# A minibinder against a CoA-binding protein from Actinomycetota

Here is our target, the CoA-binding protein: MRTRPPIKELRRIYEESRTIAVVGASPDPNKRANVVPAYLKDQGYRIIPVNPNHDEVLGEMCYPSLLEVPDPVDVVDVFRPPIDCPDVARKAVGIGAKVLWLQLGILSDEAAHIAADGGLAFVEDHCIGQMHAMLGLGPGPVHDG

And here is our starting binder, 92 residues long: MEEYIKKLEELAKEEDDKEVKKQMEELIEFFKKKNIDSPGVSRESKKEFLKKINELFELIYERQDPDDEFTKELFDALFDIYIEVVKMMKRR

Computed backbone of the complex, before any changes:
């Protein structure tokens, strides 16, 4: 049932994306919901944390909901239990995101349907940081070094 | 970093795919011979190490068993090593 995203599709997502909203982002450096967006921020992506329980994550203002993010979002990256994913999917569609990405261990057929109906690319059960690293897109932004 | 490499060594012992196992062993040997986690190691050596990780990632991604928990554990182990080396390069 679950299919592995084609490498070419993954490359397209990263090439076309700049802003990643991270739903369920955490300030705890021992959690994947911190480590992964920290890595992506270091790689030059704009990270917008979304979590009603925190005011700031990774030095960025944290919004209580996707609906309150004031800027366009390319990717909605989700660190939430599967039961929460359909609601996140509806919000991602509603704000005009291009991609809904459910992290490793998180699968939701309903969220997949909502994303498809809304025209979003959909990935689940994969780590957005691991896929970035796999494609050799790091070691991140290079200045005059 | 030593503990990440030990984990990778343990996974290499359990790996059944000869080509993957060979590449894991080559990655570990490269890490040790080049002293990748040492302060004096060149940026070029670190970049080559990351490239070897990229190649290994792609090899195991093509494996055709998306539910394999061992493969997921291997991805996690490689990613941990990868981000540590990236951090080392950013401090320059």
């Amino acid at each position: 049932m679950r299919t592995r995203p084609p490498i070419k599709e993954l490359r397209r997502i990263y090439e076309e994306s700049r802003t990643i909203a991270v739903v369920g982002a955490s300030p705890d450096p021992n959690k994947r919901a911190n480590v992964v967006p920290a890595y992506l921020k270091d790689q030059g992506y704009r990270i917008i944390p979304v979590n009603p329980n925190h005011d700031e994550v990774l030095g960025e203002m944290c919004y209580p909901s996707l609906l309150e993010v004031p800027d366009p979002v390319d990717v909605v990256d989700v660190f939430r239990p599967p039961i929460d994913c359909p609601d996140v999917a509806r919000k991602a569609v509603g704000i005009g995101a291009k991609v809904l990405w459910l992290q490793l261990g998180i699968l939701s057929d309903e969220a997949a349907h909502i994303a498809a109906d809304g025209g979003l690319a959909f990935v689940e059960d994969h780590c957005i940081g691991q896929m970035h690293a796999m494609l050799g897109l790091g070691p991140g932004p290079v200045h005059d070094g | 970093m030593e503990e990440y490499i030990k984990k990778l060594e343990e996974l290499a012992k359990e790996e059944d795919d000869k080509e993957v196992k060979k590449q894991m062993e080559e990655l570990i040997e490269f890490f040790k011979k080049k002293n990748i986690d040492s302060p004096g190691v060149s940026r070029e050596s670190k970049k080559e190490f990351l490239k070897k990780i990229n190649e290994l990632f792609e090899l195991i991604y093509e494996r055709q068993d998306p539910d394999d928990e061992f493969t997921k554990e291997l991805f996690d182990a490689l990613f941990d090593i990868y981000i540590e080396v990236v951090k080392m390069m950013k401090r320059r």

The site on the target combines a hydrophobic patch, made of Ile7, Tyr39, Met131, Ala133 and Met134, with polar residues such as Arg4, Arg32, Asp125 and Gln130. The binder meets it with helices 3 and 4. Every structure and outcome here is a computer prediction, with nothing measured.

We make each candidate from the best design so far, the incumbent, and carry its changes forward only if it comes out ahead. Changes are always in the binder, and their contact partners are always in the target.

## Helix 3 and the hydrophobic patch

We begin with Glu58Lys and Pro66Tyr. Between this candidate and the starting design, the better predicted binder is the candidate. Glu58, on helix 3, only grazes the target's Arg11 and Met134, whereas lysine packs against Ile7 and Met134. Its long hydrocarbon stem may suit that patch, although Tyr66, a loop residue with no lasting contact, could also contribute. Both changes go forward.

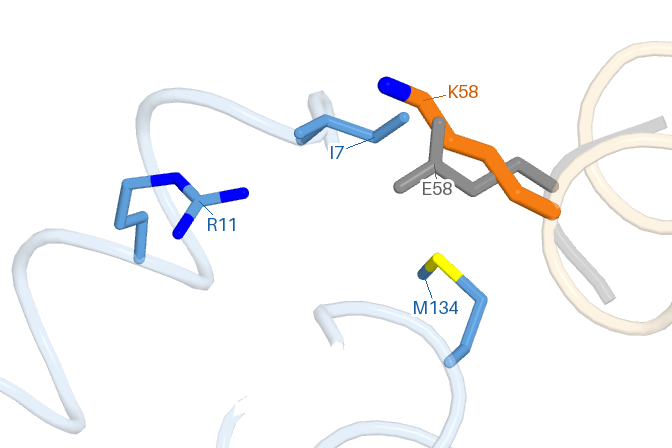
Glu58Lys beside the target's Ile7, Arg11 and Met134, with the old side chain gray, the new one orange and target residues blue. The close-ups each come from a single predicted structure, whose polar contacts are dashed; only those that persist from model to model count as bonds in the text.

Next come Leu50Met, Tyr61His and Phe79Tyr. This form is predicted to perform far worse than the incumbent, with no reliable docking. In the incumbent, Leu50 rests on the target's Pro139. Tyr61 lies against Arg4, Ile7, Met131 and Met134, and hydrogen-bonds to Arg4 and Pro5. Phe79, on helix 4, sits against Tyr39, Gly129, Gln130 and Ala133. A smaller ring at 61 or an added hydroxyl at 79 could spoil the packing, but we cannot separate the three changes.

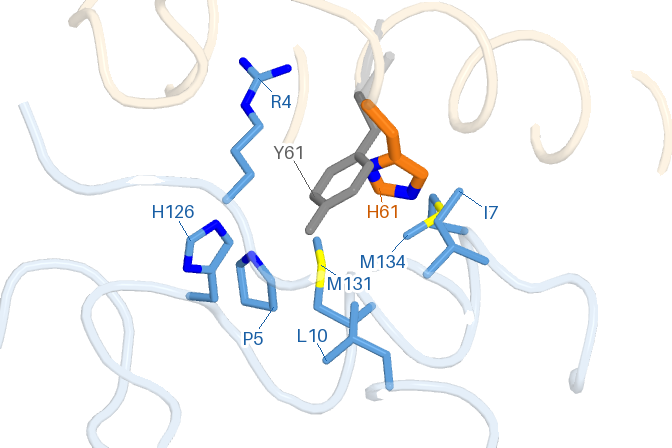
Tyr61His overlaid on the incumbent's pose, near the target's Arg4, Ile7, Met131 and Met134.

## Helix 4 and the surface around Arg32

With Phe30Tyr and Asp76Glu, the modelled binding is about as tight as the incumbent's. Position 30, on helix 2, stays clear of the target. Glu76 keeps the salt bridge to Arg32 and trades a hydrogen bond to Gln130 for packing on Leu104, apparently an even exchange.

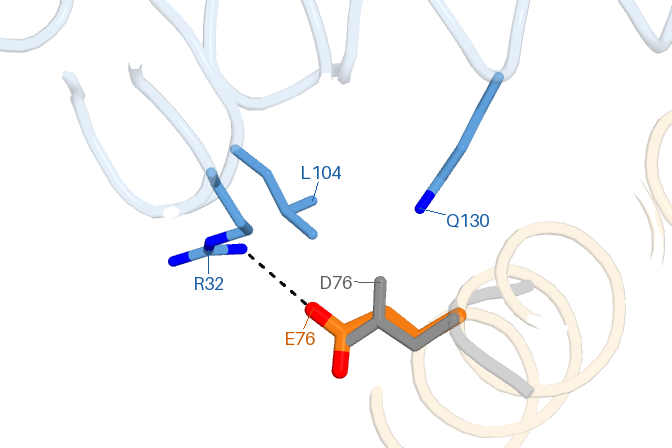
Asp76Glu with the target's Arg32, Leu104 and Gln130.

For Lys72Arg, Asp76Ala and Ile83Phe, the affinity forecast is a steep decline. Arg72 still pairs with the target's Asp125 but leaves Leu104, and Ala76 gives up both polar links. Ile83 packs on Tyr39, while phenylalanine also reaches Val35 and Gly129. Meanwhile, helix 3 loses contacts with Pro139, Gly136 and Ile7, so the bulkier ring may be nudging the binder out of position.

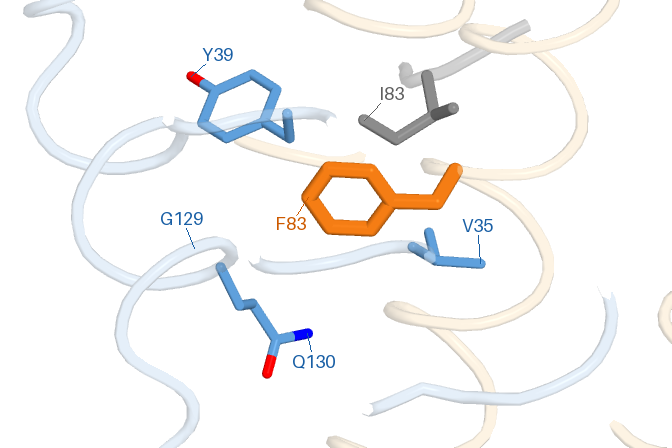
Ile83Phe with the target's Val35, Tyr39, Gly129 and Gln130.

In silico, Asp68Glu with Asp76Gln should leave affinity about where it is. Loop residue 68 loosens its contact with the target's Met1. Gln76 keeps the hydrogen bond to Gln130 but has no charge to pair with Arg32, which suggests that this salt bridge is dispensable.

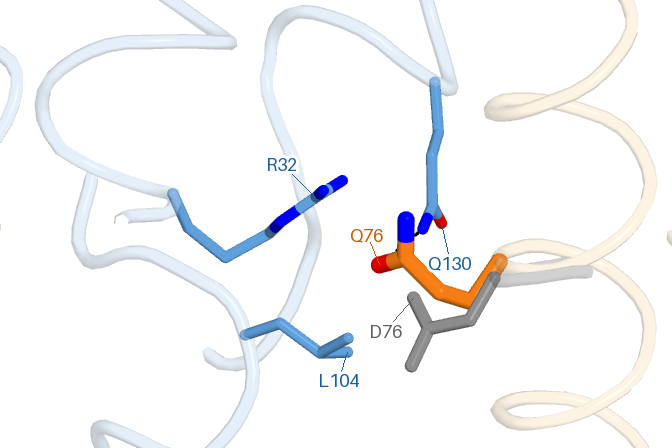
Asp76Gln with the target's Arg32, Leu104 and Gln130.

After Asp68Glu, Asp76Gly and Asp80Gly, we expect parity in affinity with the incumbent. Glu68 loses touch with the target, and the glycines remove both salt bridges to Arg32. Even the binder's Lys72 lets go of Asp125. Exposed ion pairs compete with water, which may be why these seem to count for little.

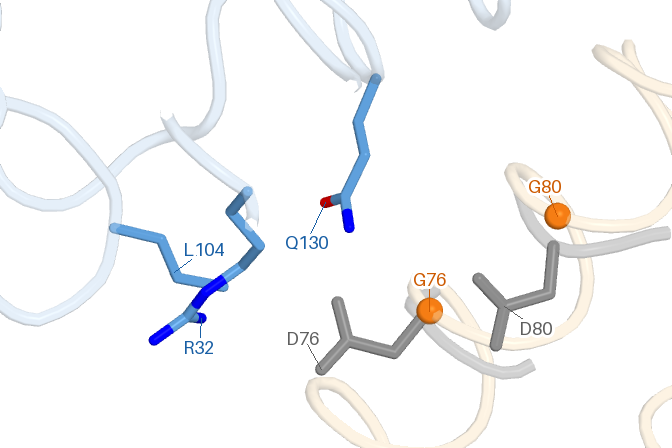
Asp76Gly and Asp80Gly with the target's Arg32, Leu104 and Gln130.

## Around the target's Ala133 and Gln130

Now take Asn54Met, Asp65Tyr and Phe79Asn. The incumbent is by far the better predicted binder, and the candidate finds no convincing placement. Methionine cannot reproduce the hydrogen bond from Asn54, on helix 3, to the backbone of the target's Ala133. Small, polar asparagine is also a poor stand-in for the ring at 79. Either could matter, whereas loop residue Asp65 has no stable contact to lose.

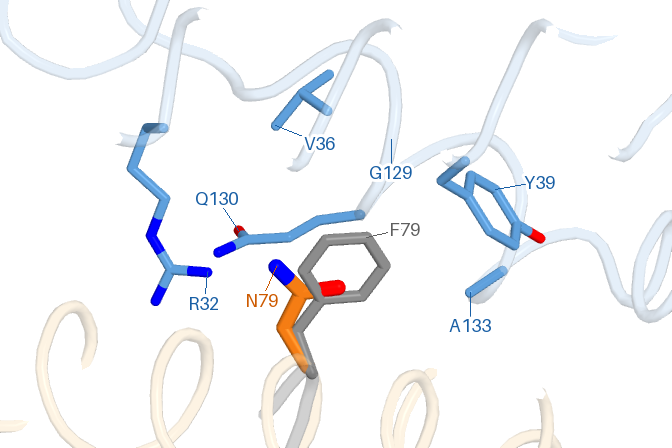
Phe79Asn overlaid on the incumbent's pose, near the target's Tyr39, Gly129, Gln130 and Ala133.

The Asn54Ser and Lys72Arg form is computed to perform on a par with the incumbent. Serine leaves the target's Gly136 but preserves the hydrogen bond to Ala133, and arginine again holds Asp125 without Leu104. Each retains its polar role, so Lys72Arg alone is unlikely to explain the earlier decline.

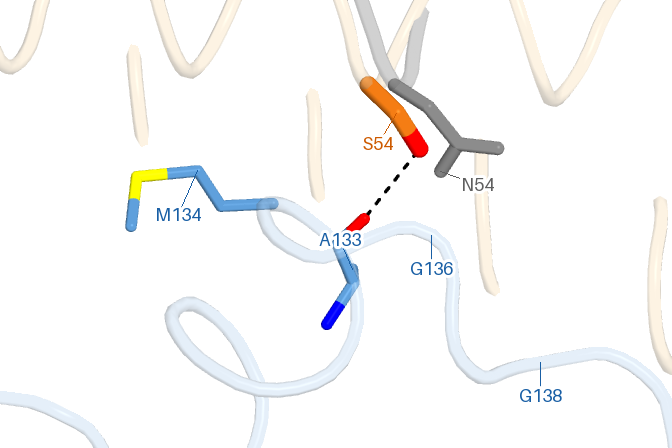
Asn54Ser with the target's Ala133, Met134, Gly136 and Gly138.

The candidate with Glu62Leu and Asp76Ser should bind about as tightly as the incumbent, by prediction. Leu62, on helix 3, packs on the target's Ile7 just as glutamate does. Ser76 keeps Gln130 and releases Arg32, another sign that this position needs no charge.

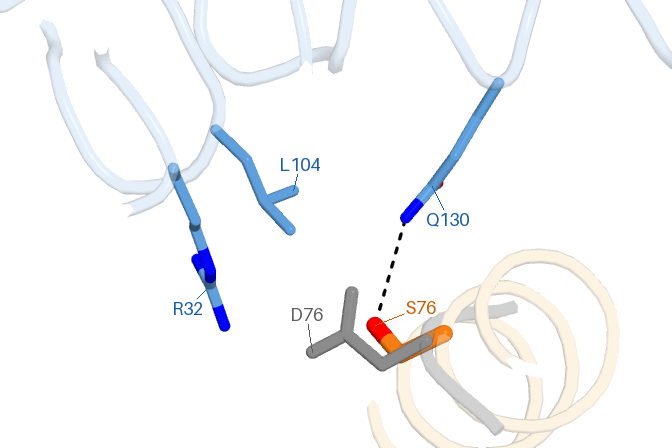
Asp76Ser with the target's Arg32, Leu104 and Gln130.

For Arg63Glu, Lys72Glu and Asp76Val, we get a large drop in predicted affinity. Residue 63 loses its backbone hydrogen bond to the target's Arg4, Val76 only brushes Arg32 and Gln130, and the unchanged Lys58 comes off Ile7 and Met134. Glu72 replaces the positive partner of Asp125 with a negative charge. Repulsion there is plausible, though the losses may simply add up.

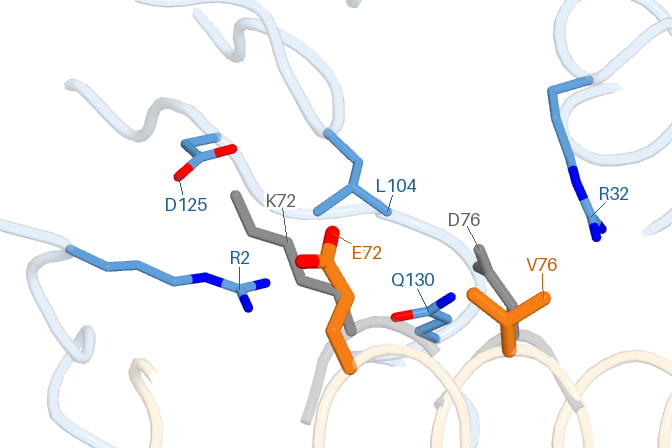
Lys72Glu and Asp76Val with the target's Arg32, Leu104, Asp125 and Gln130.

## The binder's aromatic rings and their neighbours

Asn54Asp with Phe79Ala should lower computed affinity sharply. No dependable complex emerges. Aspartate cannot donate a hydrogen bond to the backbone of the target's Ala133, and alanine probably leaves a hollow between Tyr39 and Gln130 where the ring belongs.

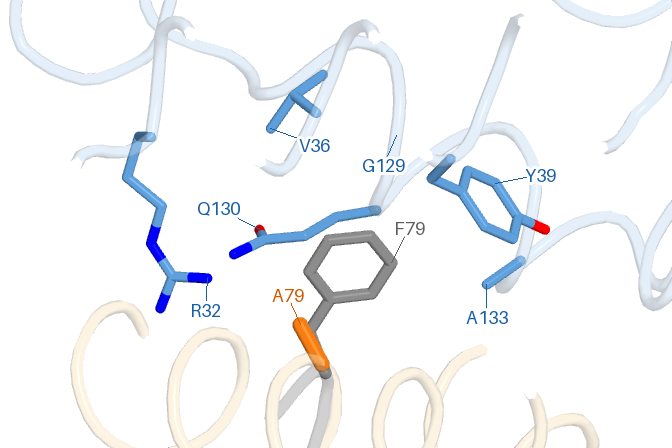
Phe79Ala overlaid on the incumbent's pose, near the target's Tyr39, Gly129, Gln130 and Ala133.

After Lys58Glu and Tyr61Ile, we expect a heavy loss in affinity, and the binder's position becomes uncertain. Glu58 merely restores a residue with which the starting design does dock, so suspicion falls on Ile61. It is hydrophobic, but lacks the flat ring and hydroxyl that tyrosine presents to the target's N-terminal segment and methionines.

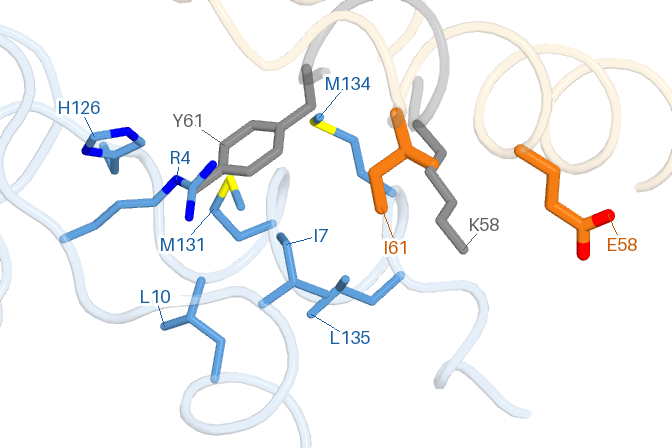
Tyr61Ile and Lys58Glu with the target's Arg4, Ile7, Met131 and Met134.

Then we have Thr71Glu, Lys72Tyr and Asp80Tyr, all on helix 4. Neither this candidate nor the incumbent is the better predicted binder. Glu71 turns a faint contact with the target's Arg4 into a salt bridge. Tyr72 keeps Leu104 and swaps Asp125 for a hydrogen bond to Arg32, while Tyr80 leaves Arg32 for Val35. Helix 3 sheds some packing, and the gains and losses seem to cancel.

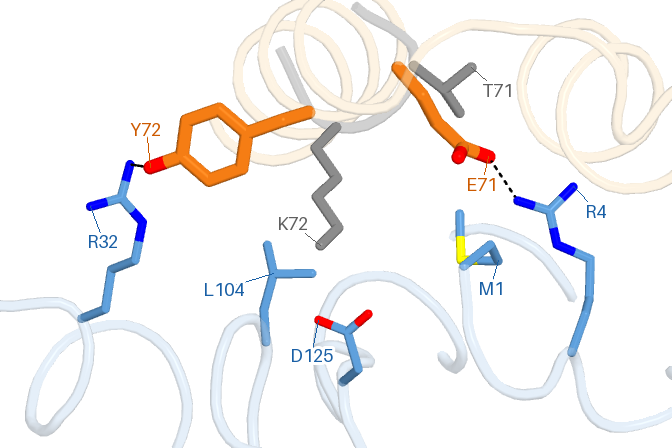
Lys72Tyr and Thr71Glu with the target's Arg4, Arg32, Leu104 and Asp125.

The Lys72Val and Phe79Lys form is predicted to fare much worse than the incumbent, again without a trustworthy pose. Valine cannot pair with the target's Asp125, but neither can the tolerated tyrosine. The likelier problem is lysine, which brings a charge into the largely nonpolar seat of Phe79.

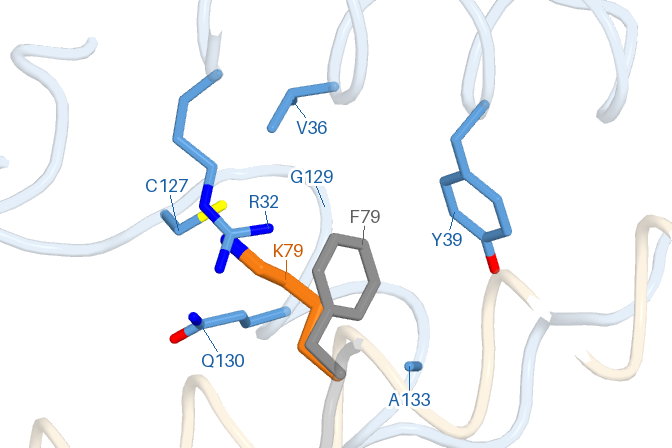
Phe79Lys overlaid on the incumbent's pose, near the target's Arg32, Tyr39, Gln130 and Ala133.

## Helix 3 beside the target's Met134

With Asn54Ser, Phe57Met and Lys58His, the modelled binding is tighter than the incumbent's. Ser54 keeps the hydrogen bond to the target's Ala133. Phe57 packs on Ala133 and Met134, whereas methionine lies against Gln130 and Met134. His58 retains Ile7 and releases Met134.

The binder's loop also settles differently. Tyr66 now hydrogen-bonds to Gln130 and the backbone of Gln64 to Arg4, although Asp67 approaches the like-charged Asp125. Flexible methionine may allow a snugger fit, but no change is tested alone. All three enter the new incumbent.

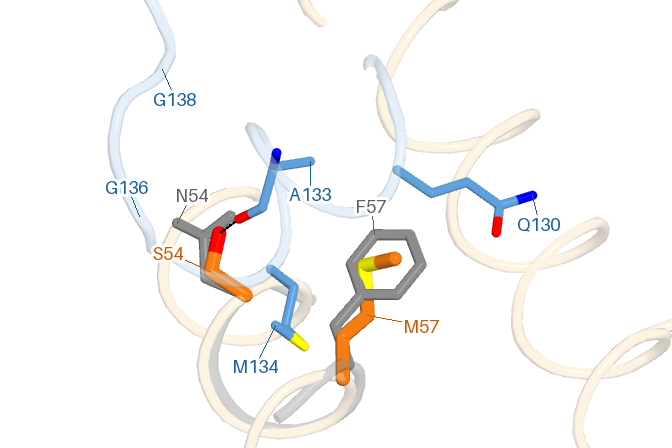
Asn54Ser and Phe57Met with the target's Gln130, Ala133, Met134 and Gly136.

## The rim of the interface

For Phe70His and Val86Gln, the affinity forecast shows no real departure from the incumbent. Position 70 makes no stable contact either way. Val86, on helix 4, only skims the target, and glutamine reaches a hydrogen bond with Gln43. The binder's Met89 loses Pro139, however, and Tyr61 exchanges its bond to Pro5 for one to His126, perhaps evening things out.

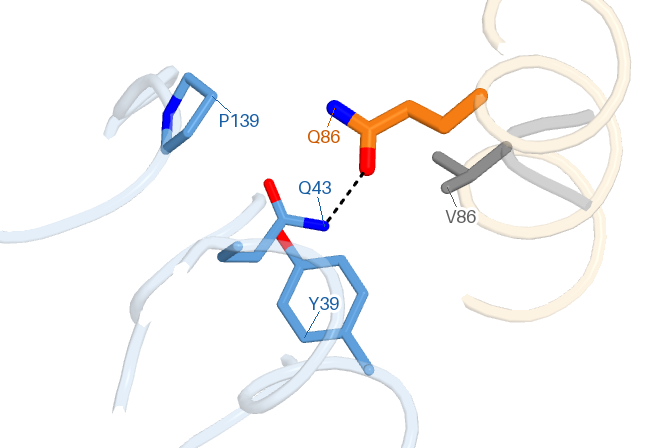
Val86Gln with the target's Tyr39, Gln43 and Pro139.

In silico, Glu44Lys with Lys47Asn should make little difference to affinity. Both sit on helix 3, outside the main contact area, and the only novelty is a light touch from Asn47 on the target's Pro139.

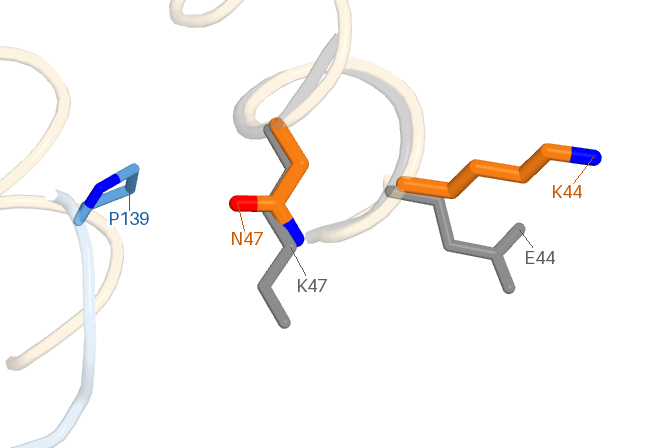
Lys47Asn and Glu44Lys with the target's Pro139.

After Lys47Asn and Asp76Glu, we expect affinity level with the incumbent's. Asn47 again brushes the target's Pro139, and Glu76 repeats its exchange of Gln130 for Leu104. That hydrogen bond, too, appears replaceable.

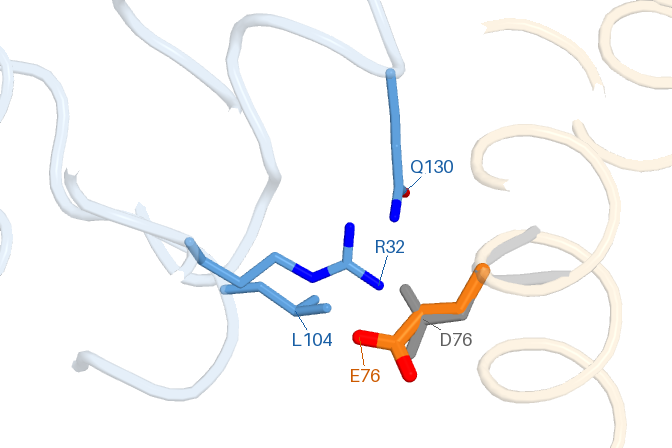
Asp76Glu with the target's Arg32, Leu104 and Gln130.

Now consider Ser54Ile, Asp65Val and Tyr82Met. The stronger predicted binder, by a wide margin, is the incumbent. Ile54 forfeits the hydrogen bond to the target's Ala133, and Val65 loses a slight contact with Arg4. Met82, on helix 4, still packs on Tyr39 and Ala133 but lacks tyrosine's hydrogen bond to the Gly138 backbone. Leu50 and Met89 both slip off Pro139, suggesting that the lost hydrogen bonds help pin down this end of the interface.

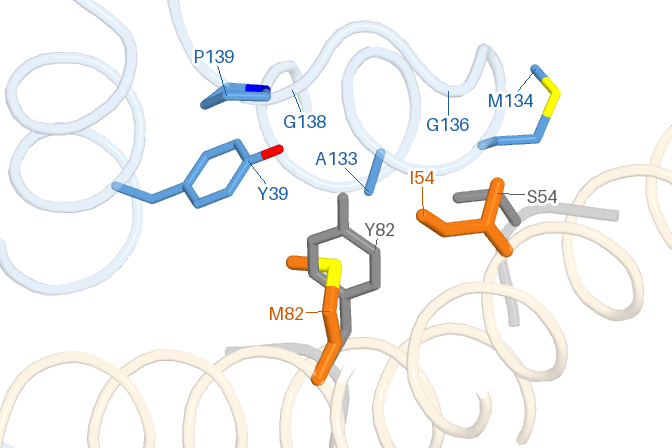
Tyr82Met and Ser54Ile with the target's Tyr39, Ala133, Gly138 and Pro139.

## What this target wants

Our best design carries Asn54Ser, Phe57Met, Glu58His and Pro66Tyr. It is predicted to bind far better than the starting design, and its interface is modelled with confidence.

Here is its sequence: MEEYIKKLEELAKEEDDKEVKKQMEELIEFFKKKNIDSPGVSRESKKEFLKKISELMHLIYERQDYDDEFTKELFDALFDIYIEVVKMMKRR

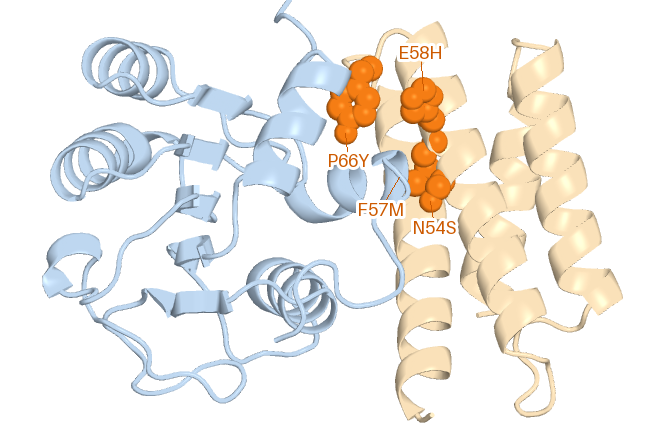
The final complex, with the target pale blue, the binder pale orange and side chains that differ from the start as orange spheres.

The predictions favor keeping the binder's Tyr61 against the target's Arg4, Ile7 and methionines, and Phe79 against Tyr39, Gly129, Gln130 and Ala133. Every candidate that replaces either ring loses its pose, though always alongside other changes. The binder's Phe75, never varied, covers Gln130, Met131 and Met134.

Around that core, they favor a small hydrogen-bond donor at 54, serine or asparagine, for the backbone of the target's Ala133, and tyrosine at 82 for that of Gly138. They also favor the combination of Met57 and His58 on the hydrophobic patch, with Tyr66 reaching Gln130.

There is more freedom at the edges. Binder position 72 accepts the long side chains of lysine, arginine or tyrosine, 76 accepts several polar residues or glycine, and the salt bridges to the target's Arg32 appear optional.

Beyond altering the two rings, the predictions counsel against a hydrophobic or acidic residue at 54, glutamate or valine at 72, alanine or valine at 76, and extra bulk at 83, although each of those warnings comes from changes made in combination.